# Editing a nanobody against a RelE/ParE family toxin

The starting design is a nanobody modelled against a loop and neighbouring strands of its target, a type II toxin-antitoxin RelE/ParE family toxin from Micrococcales.

Target sequence: MTTNQNWDVQVLPTAAKTMKKLDPQVLRRIRKDINQLRTVEEPWKACKALSGPLAGYWRRRVGDYRLIMYFERNQLVIVLTDVGHRSSIYS

Starting nanobody: DVQLQESGGGSVQAGGSLTLSCTASGLSFSVYNMGWYRQAPGKERELIATISFNGYTEYKDSVQGRFIITRDNTGDNTKSTVTLQMNRLKPEDTAVYYCNTLDIPDMKQTWGQGTRVTVSS

Predicted structure:
């Protein structure tokens, strides 16, 4: 059961450019996953917190793709910073 | 394109304090992290402090509680300054300290030339 949250999603220009080039079925799957994440009260708990050089960012997997994001918690905004294939972005 | 300028290194007695500064210029409109690394003679370069684009910080255990990284929020996104306040310095903190930027989307790193810190017992 999802919560009553409805986080705003902002997609930064670099991530948006990548998403425009994705196969339509992959993009649909990513958008569906993001829409699910928007309903979670604490979406960072459904993502992997990154550390070291990537401290302050979270990762979420969708098939062979990884989403990198951070949260503006006071404003209830998920900021999608990057989208990439698992072989070319973060391990 | 990205240029890093470190300053603030020098010599200090054990127990003393130093403040390092790093100004990054030529930044694009990307999202980036900044950090401090250090390298003692004969050792590998190690990450000691990170500050994210929106201000989240993380420290290596050996400096936690003694070092404080902060970021200047003034100006546009083409220039950024971070500082590392180093308190209760120990001889084992002696190293060359490097500022670093990491552009998050492409994982591109840029390094400063380093500033030497020497802590005498």
């Amino acid at each position: 059961m999802t919560t009553n949250q409805n986080w705003d999603v902002q997609v930064l220009p670099t991530a948006a450019k990548t998403m425009k080039k994705l196969d339509p079925q992959v993009l649909r799957r990513i958008r569906k996953d993001i829409n699910q994440l928007r309903t979670v009260e604490e979406p960072w708990k459904a993502c992997k917190a990154l550390s070291g050089p990537l401290a302050g960012y979270w990762r979420r997997r969708v098939g062979d793709y990884r989403l990198i994001m951070y949260f503006e918690r006071n404003q209830l905004v998920i900021v999608l910073t990057d989208v990439g294939h698992r072989s070319s972005i973060y391990s | 394109d990205v240029q890093l300028q470190e300053s603030g290194g020098g010599s200090v007695q054990a127990g003393g304090s130093l403040t390092l500064s790093c100004t990054a210029s030529g930044l694009s409109f990307s999202v980036y992290n900044m950090g401090w690394y250090r390298q003692a003679p004969g050792k590998e370069r190690e990450l000691i402090a990170t500050i994210s684009f929106n201000g989240y910080t993380e420290y290596k255990d050996s400096v936690q509680g003694r070092f404080i990284i902060t970021r200047d929020n003034t100006g546009d996104n083409t220039k950024s300054t971070v500082t590392l306040q180093m308190n209760r310095l120990k001889p084992e903190d002696t190293a060359v300290y490097y500022c670093n930027t990491l552009d998050i989307p492409d994982m591109k790193q840029t390094w400063g030339q380093g500033t030497r810190v020497t802590v005498s017992s």

Numbering runs sequentially along each chain, without an antibody scheme. All structures and binding effects here are predictions from computer-built interfaces, not measurements.

Binder N33 (CDR1), T50 and E58 (CDR2) hydrogen-bond to the backbone of the target loop spanning G52 to A55, with framework L47 packed alongside. CDR3, including binder positions 102 to 107, covers target P53, L54, Y57, T14 and Y90. Each step edits the current lead, initially this design.

## 1. What do Y32L, N33I and T50L do?

Binder Y32 grazes target Y57, while binder N33 and T50 hydrogen-bond to the target loop. Computed binding goes down sharply, and no reliable pose emerges. Hydrocarbon side chains cannot make those bonds, a plausible cause.

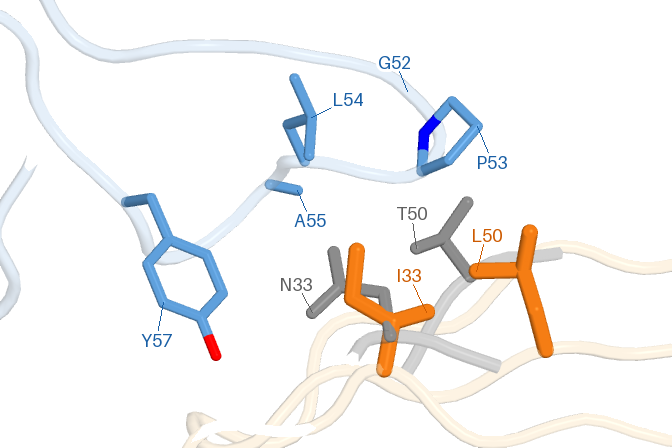
N33I and T50L near target G52, P53 and A55, with old side chains gray, new ones orange and target residues blue. In every panel, a dashed line is a polar contact in that particular model; the text counts only contacts that most of the models share.

## 2. How do Y32H, F53H and Y56F fare?

Binder Y32 and F53 brush target Y57, F53 also brushes target Y70, and binder Y56 covers target A55 and G56. Computed binding goes up, making this the current lead. Binder H53 packs against and hydrogen-bonds to both tyrosines, which may help, though the edits are not separated.

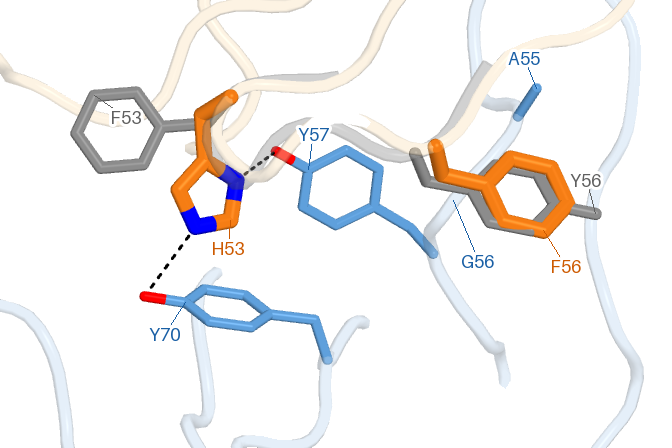
F53H and Y56F beside target A55, G56, Y57 and Y70.

## 3. What about I104V, D106T, M107L and K108R?

Binder I104 touches target Y57, binder M107 touches target L54 and Y90, and the other two lack steady contacts. Up goes computed binding, and all four edits carry forward. Binder V104 adds target L54 while binder L107 keeps methionine's partners, perhaps making a snugger hydrophobic patch.

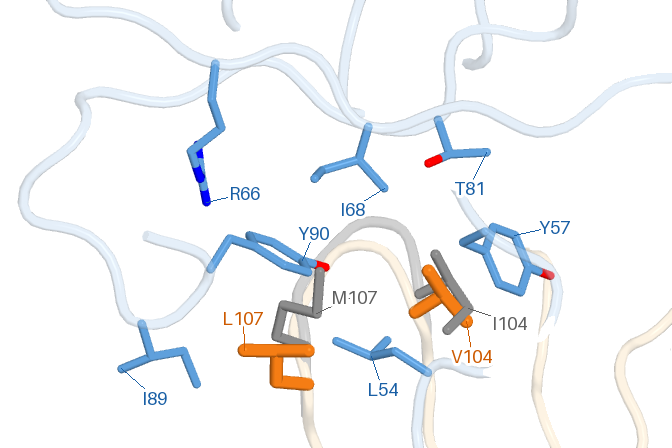
I104V and M107L near target L54, Y57 and Y90.

## 4. What follows from T50K, N54I, V104I and L107F?

Binder T50 bonds to target G52, binder N54 skims target Y70 to E72, and binder V104 and L107 share target L54. Computed binding goes far down, without a dependable pose. Lysine may fit poorly in threonine's place against the loop.

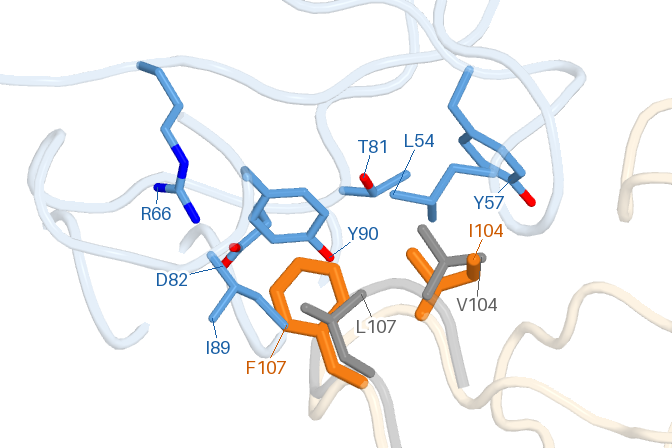
V104I and L107F, overlaid on the earlier pose, near target L54, Y57 and Y90.

## 5. What happens with H53A, F56Y and L107I?

Binder H53 bonds to target Y57 and Y70, binder F56 covers target A55 and G56, and binder L107 meets target L54 and Y90. Computed binding goes down steeply. Tyrosine keeps its partners, but alanine and isoleucine barely reach the target, so lost contact probably matters.

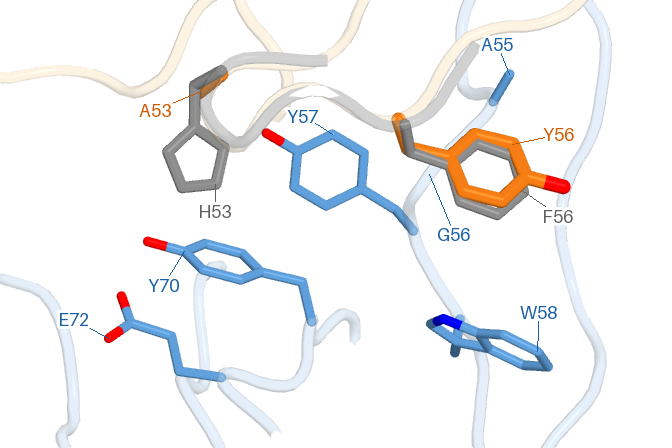
F56Y and H53A beside target A55, G56, Y57 and Y70.

## 6. How do N33R, S52N, F56L and P105R play out?

Binder N33, S52 and F56 line the target loop around A55, and binder P105 rests on target T14. The pose becomes uncertain and computed binding goes well down. Arginine may be too long to replace asparagine's backbone bonds, among other possible causes.

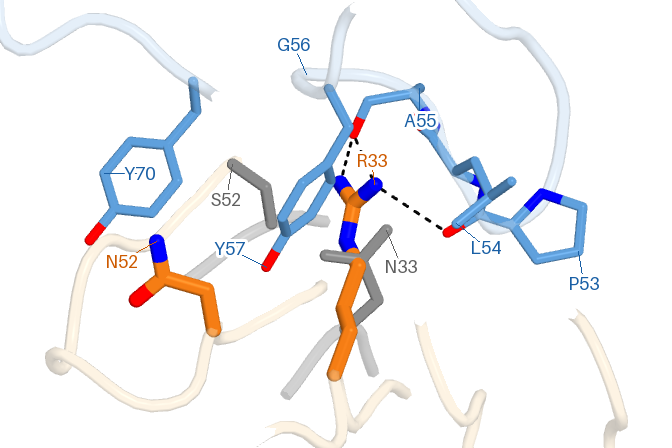
N33R and S52N near target P53, A55 and Y57.

## 7. What comes of F56R and V104I?

Binder F56 lies over target A55 and G56, and binder V104 against target L54 and Y57. Computed binding goes down heavily. The new arginine sits near target R73, suggesting charge repulsion, and the binder's contacts with target L54 thin out.

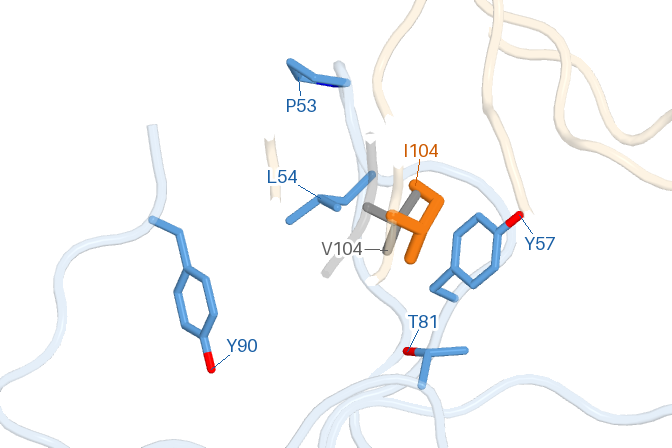
V104I near target L54, Y57 and Y90.

## 8. What about F56I, E58N, P105H and L107S?

Binder F56 and E58 flank target A55, with E58 also bonding to target G52, while binder P105 and L107 touch target T14 and Y90 respectively. Down goes computed binding, by a lot, and no trustworthy pose remains. Disturbing both CDR2 and CDR3 may remove too much support.

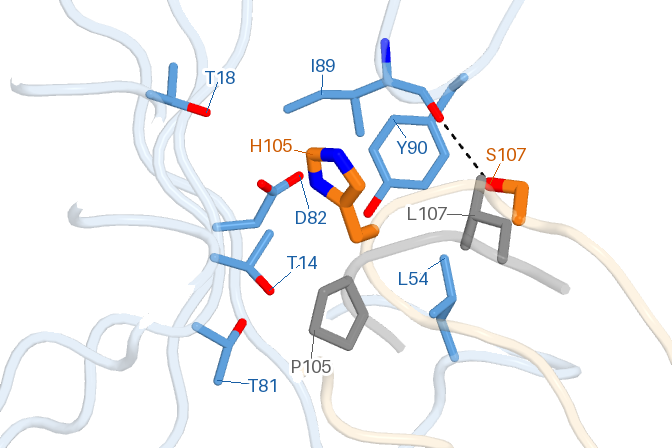
P105H and L107S near target T14, L54 and Y90.

## 9. Where do N33I, T50D, H53Y and L107I take the design?

Binder N33 and T50 bond to the target loop, binder H53 to target Y57 and Y70, and binder L107 packs against target L54 and Y90. Computed binding goes down greatly, with no settled pose. As in step 1, the loop's backbone bonds are likely casualties.

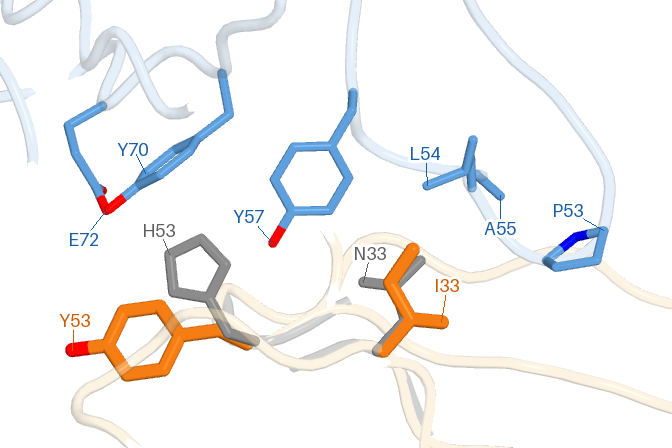
H53Y and N33I, overlaid on the earlier pose, near target P53, A55, Y57 and Y70.

## 10. What do N54V and T106D change?

Binder N54 lightly touches target Y70, F71 and E72, and binder T106 has no steady partner. Computed binding goes sharply down. Valine packs against target Y70 and aspartate makes no lasting contact, which leaves the drop unexplained.

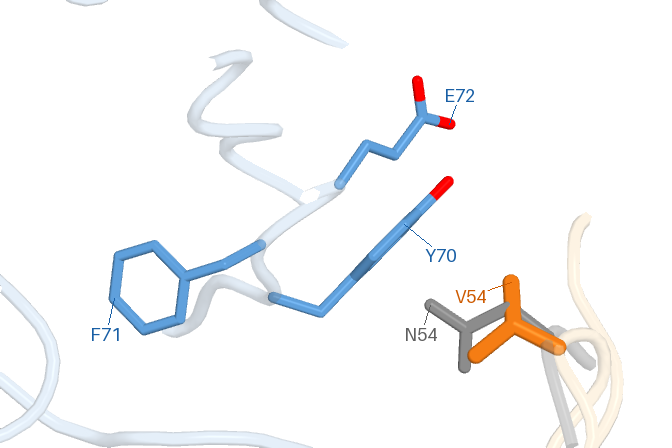
N54V beside target Y70, F71 and E72.

## 11. How do N54Q, L102F, V104N and P105A fare?

Binder N54 skims target Y70, while binder L102, V104 and P105 cover target P53, L54, Y57 and T14. Computed binding goes down. Glutamine bonds to target F71's backbone and asparagine to target Y57, but binder V31 and L107 lose packing on target L12 and L54 respectively, possibly outweighing the gains.

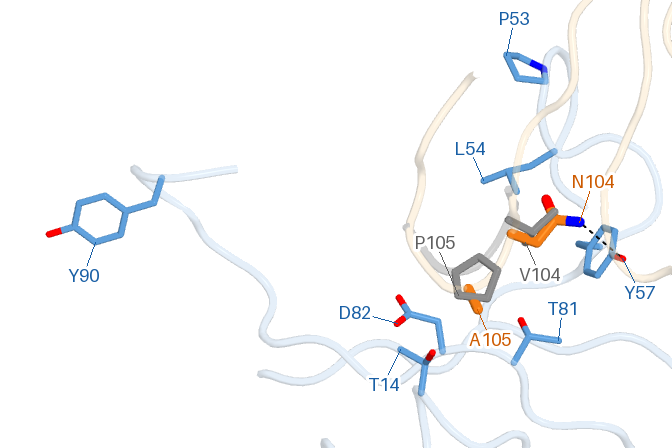
V104N and P105A near target T14, L54 and Y57.

## 12. What happens with V104L and L107F?

Both old residues touch target L54, with binder V104 also on target Y57 and binder L107 on target Y90. Here computed binding goes down. Binder L104 loses target L54, and binder F107 reaches target D82, whose charge a nonpolar ring probably suits poorly.

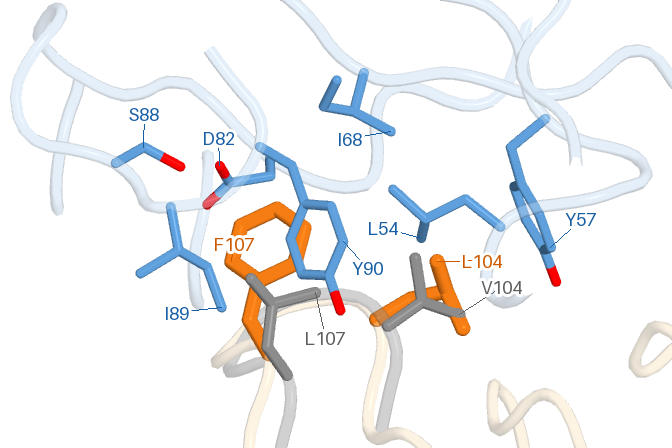
L107F and V104L near target L54, Y57, D82 and Y90.

## 13. What about T50M and H53V?

Binder T50 hydrogen-bonds to target G52, and binder H53 to target Y57 and Y70. With this pair, computed binding goes down. Some packing survives and binder N54 gains a bond to target F71, but both edited sites lose their hydrogen bonds, a likely cost.

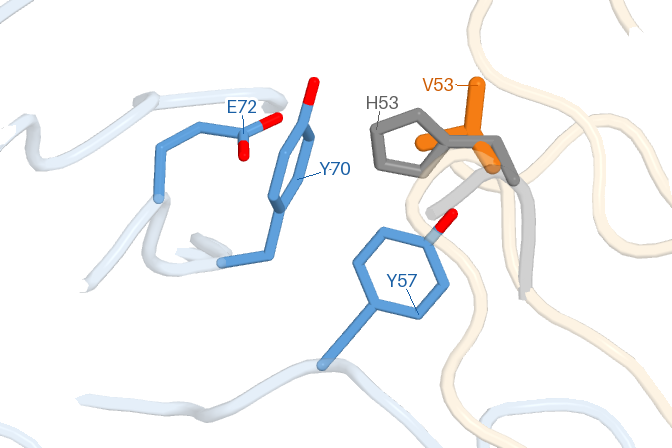
H53V beside target Y57, Y70 and E72.

## 14. What follows from H53F and F56Y?

These edits restore starting residues where binder H53 bonds to target Y57 and Y70 and binder F56 covers target A55 and G56. Computed binding holds about level, and the current lead stays. Histidine's bonds vanish, but binder Y56 reaches target W58 and binder N54 engages target Y70 and F71, perhaps compensating.

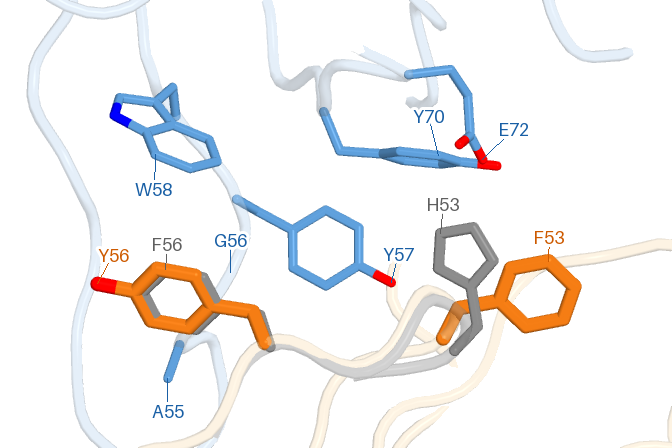
F56Y and H53F near target Y57, W58 and Y70.

## 15. What do H32N and V104I do?

Binder H32 has no steady contact, and binder V104 touches target L54 and Y57. Computed binding barely moves, so neither edit is kept. Asparagine only grazes target Y57, and binder I104 and L107 lose target L54, apparently at little net cost.

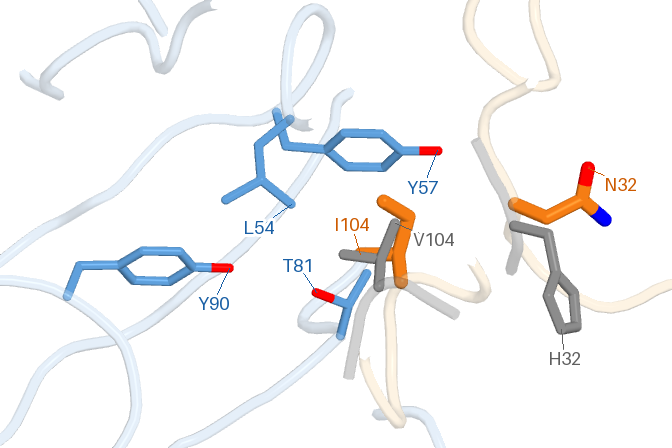
V104I and H32N near target L54 and Y57.

## 16. How do V104I and P105V play out?

Binder V104 meets target L54 and Y57, and binder P105 meets target T14. Computed binding is essentially unchanged, as is the current lead. Binder I104 bonds through its backbone to target Y90 and binder V105 adds target D82, perhaps offsetting lost packing on target L12 and L54.

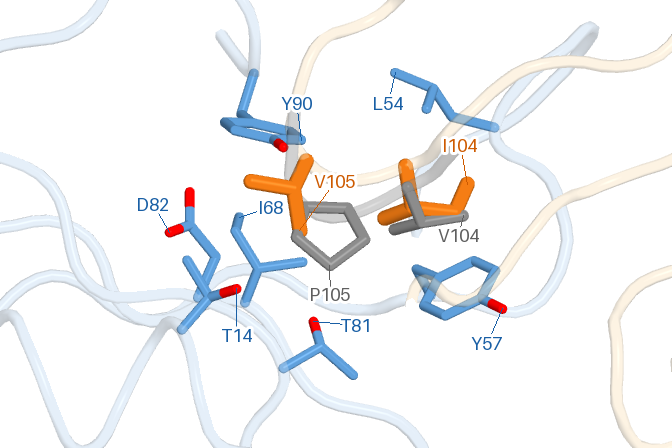
V104I and P105V near target T14, D82 and Y90.

## 17. What comes of V104I and L107R?

Binder V104 and L107 share target L54, and touch target Y57 and Y90 respectively. Computed binding goes up, giving a new current lead. Binder R107 forms a salt bridge with target D82, bonds to target S88's backbone and packs against target I89 and Y90. Binder I104 again bonds to target Y90, but it brought no gain in step 16, so arginine is the likelier cause.

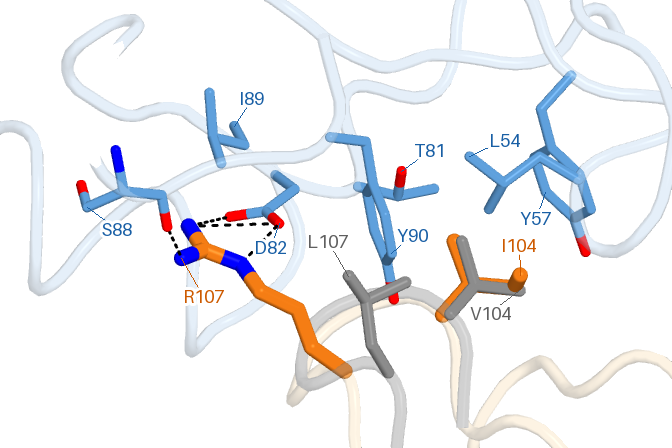
V104I and L107R near target D82, S88, I89 and Y90.

## 18. What about T50S, D103N and R107K?

Binder T50 bonds to target G52, binder D103 brushes target Y90, and binder R107 pairs with target D82. Computed binding goes down steeply. Serine barely meets the loop, asparagine has no steady partner, and lysine keeps its packing but loses the salt bridge and backbone bond. Similar chemistry seemingly cannot replace exact shape and reach.

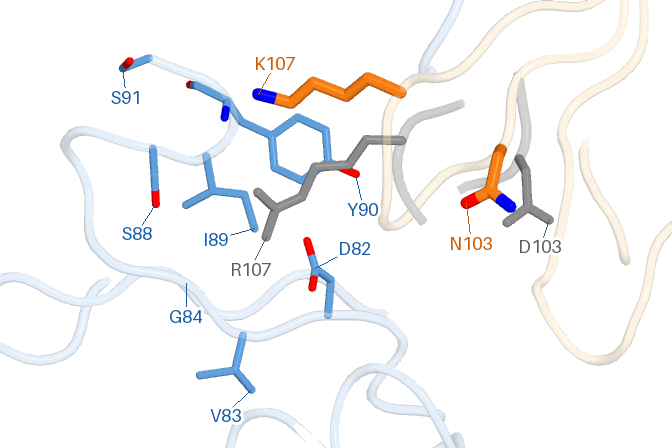
R107K and D103N near target D82, S88, I89 and Y90.

## 19. What happens with S52I, P105T, T106V and R107G?

Binder S52 skims target A55 to Y57, binder P105 and T106 lie by target T14, and binder R107 engages target D82. Computed binding goes far down, leaving no credible pose. Glycine has no side chain for the salt bridge, one likely contributor.

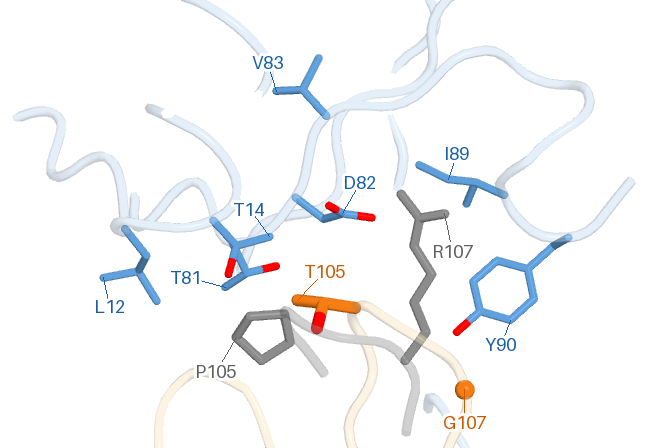
P105T and R107G near target T14, D82 and Y90.

## What does this target want from a binder?

The best design comes from step 17. It carries Y32H, F53H, Y56F, D106T, M107R and K108R, with binder I104 restored. Its computed binding is far above the start's, and its modelled interface is moderately confident.

Final nanobody: DVQLQESGGGSVQAGGSLTLSCTASGLSFSVHNMGWYRQAPGKERELIATISHNGFTEYKDSVQGRFIITRDNTGDNTKSTVTLQMNRLKPEDTAVYYCNTLDIPTRRQTWGQGTRVTVSS

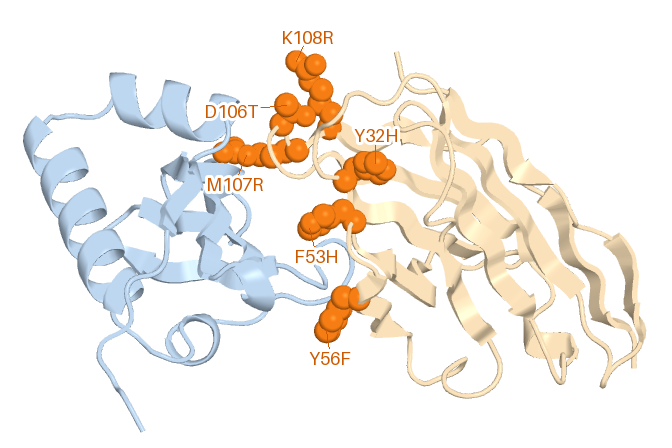
The whole final complex, with the target pale blue, the binder pale orange and side chains differing from the start as orange spheres.

The predictions favor keeping binder N33, T50 and E58, polar side chains that bond to the target loop's backbone. Every variant changing them fares worse, though always alongside other edits. Around them, binder L47, L102 and I104 supply hydrophobic packing on target G52, P53, L54 and Y57, and binder P105 covers target T14.

They also favor rings in CDR2: histidine or phenylalanine at binder 53 by target Y57 and Y70, and phenylalanine or tyrosine at binder 56 over target A55 and G56. At binder 107, arginine appears best, pairing with target D82 while lying along target I89 and Y90.

The models argue against positive charge at binder 56 near target R73, small residues at binder 53 or 107, and trading the loop's backbone hydrogen bonds for bulk.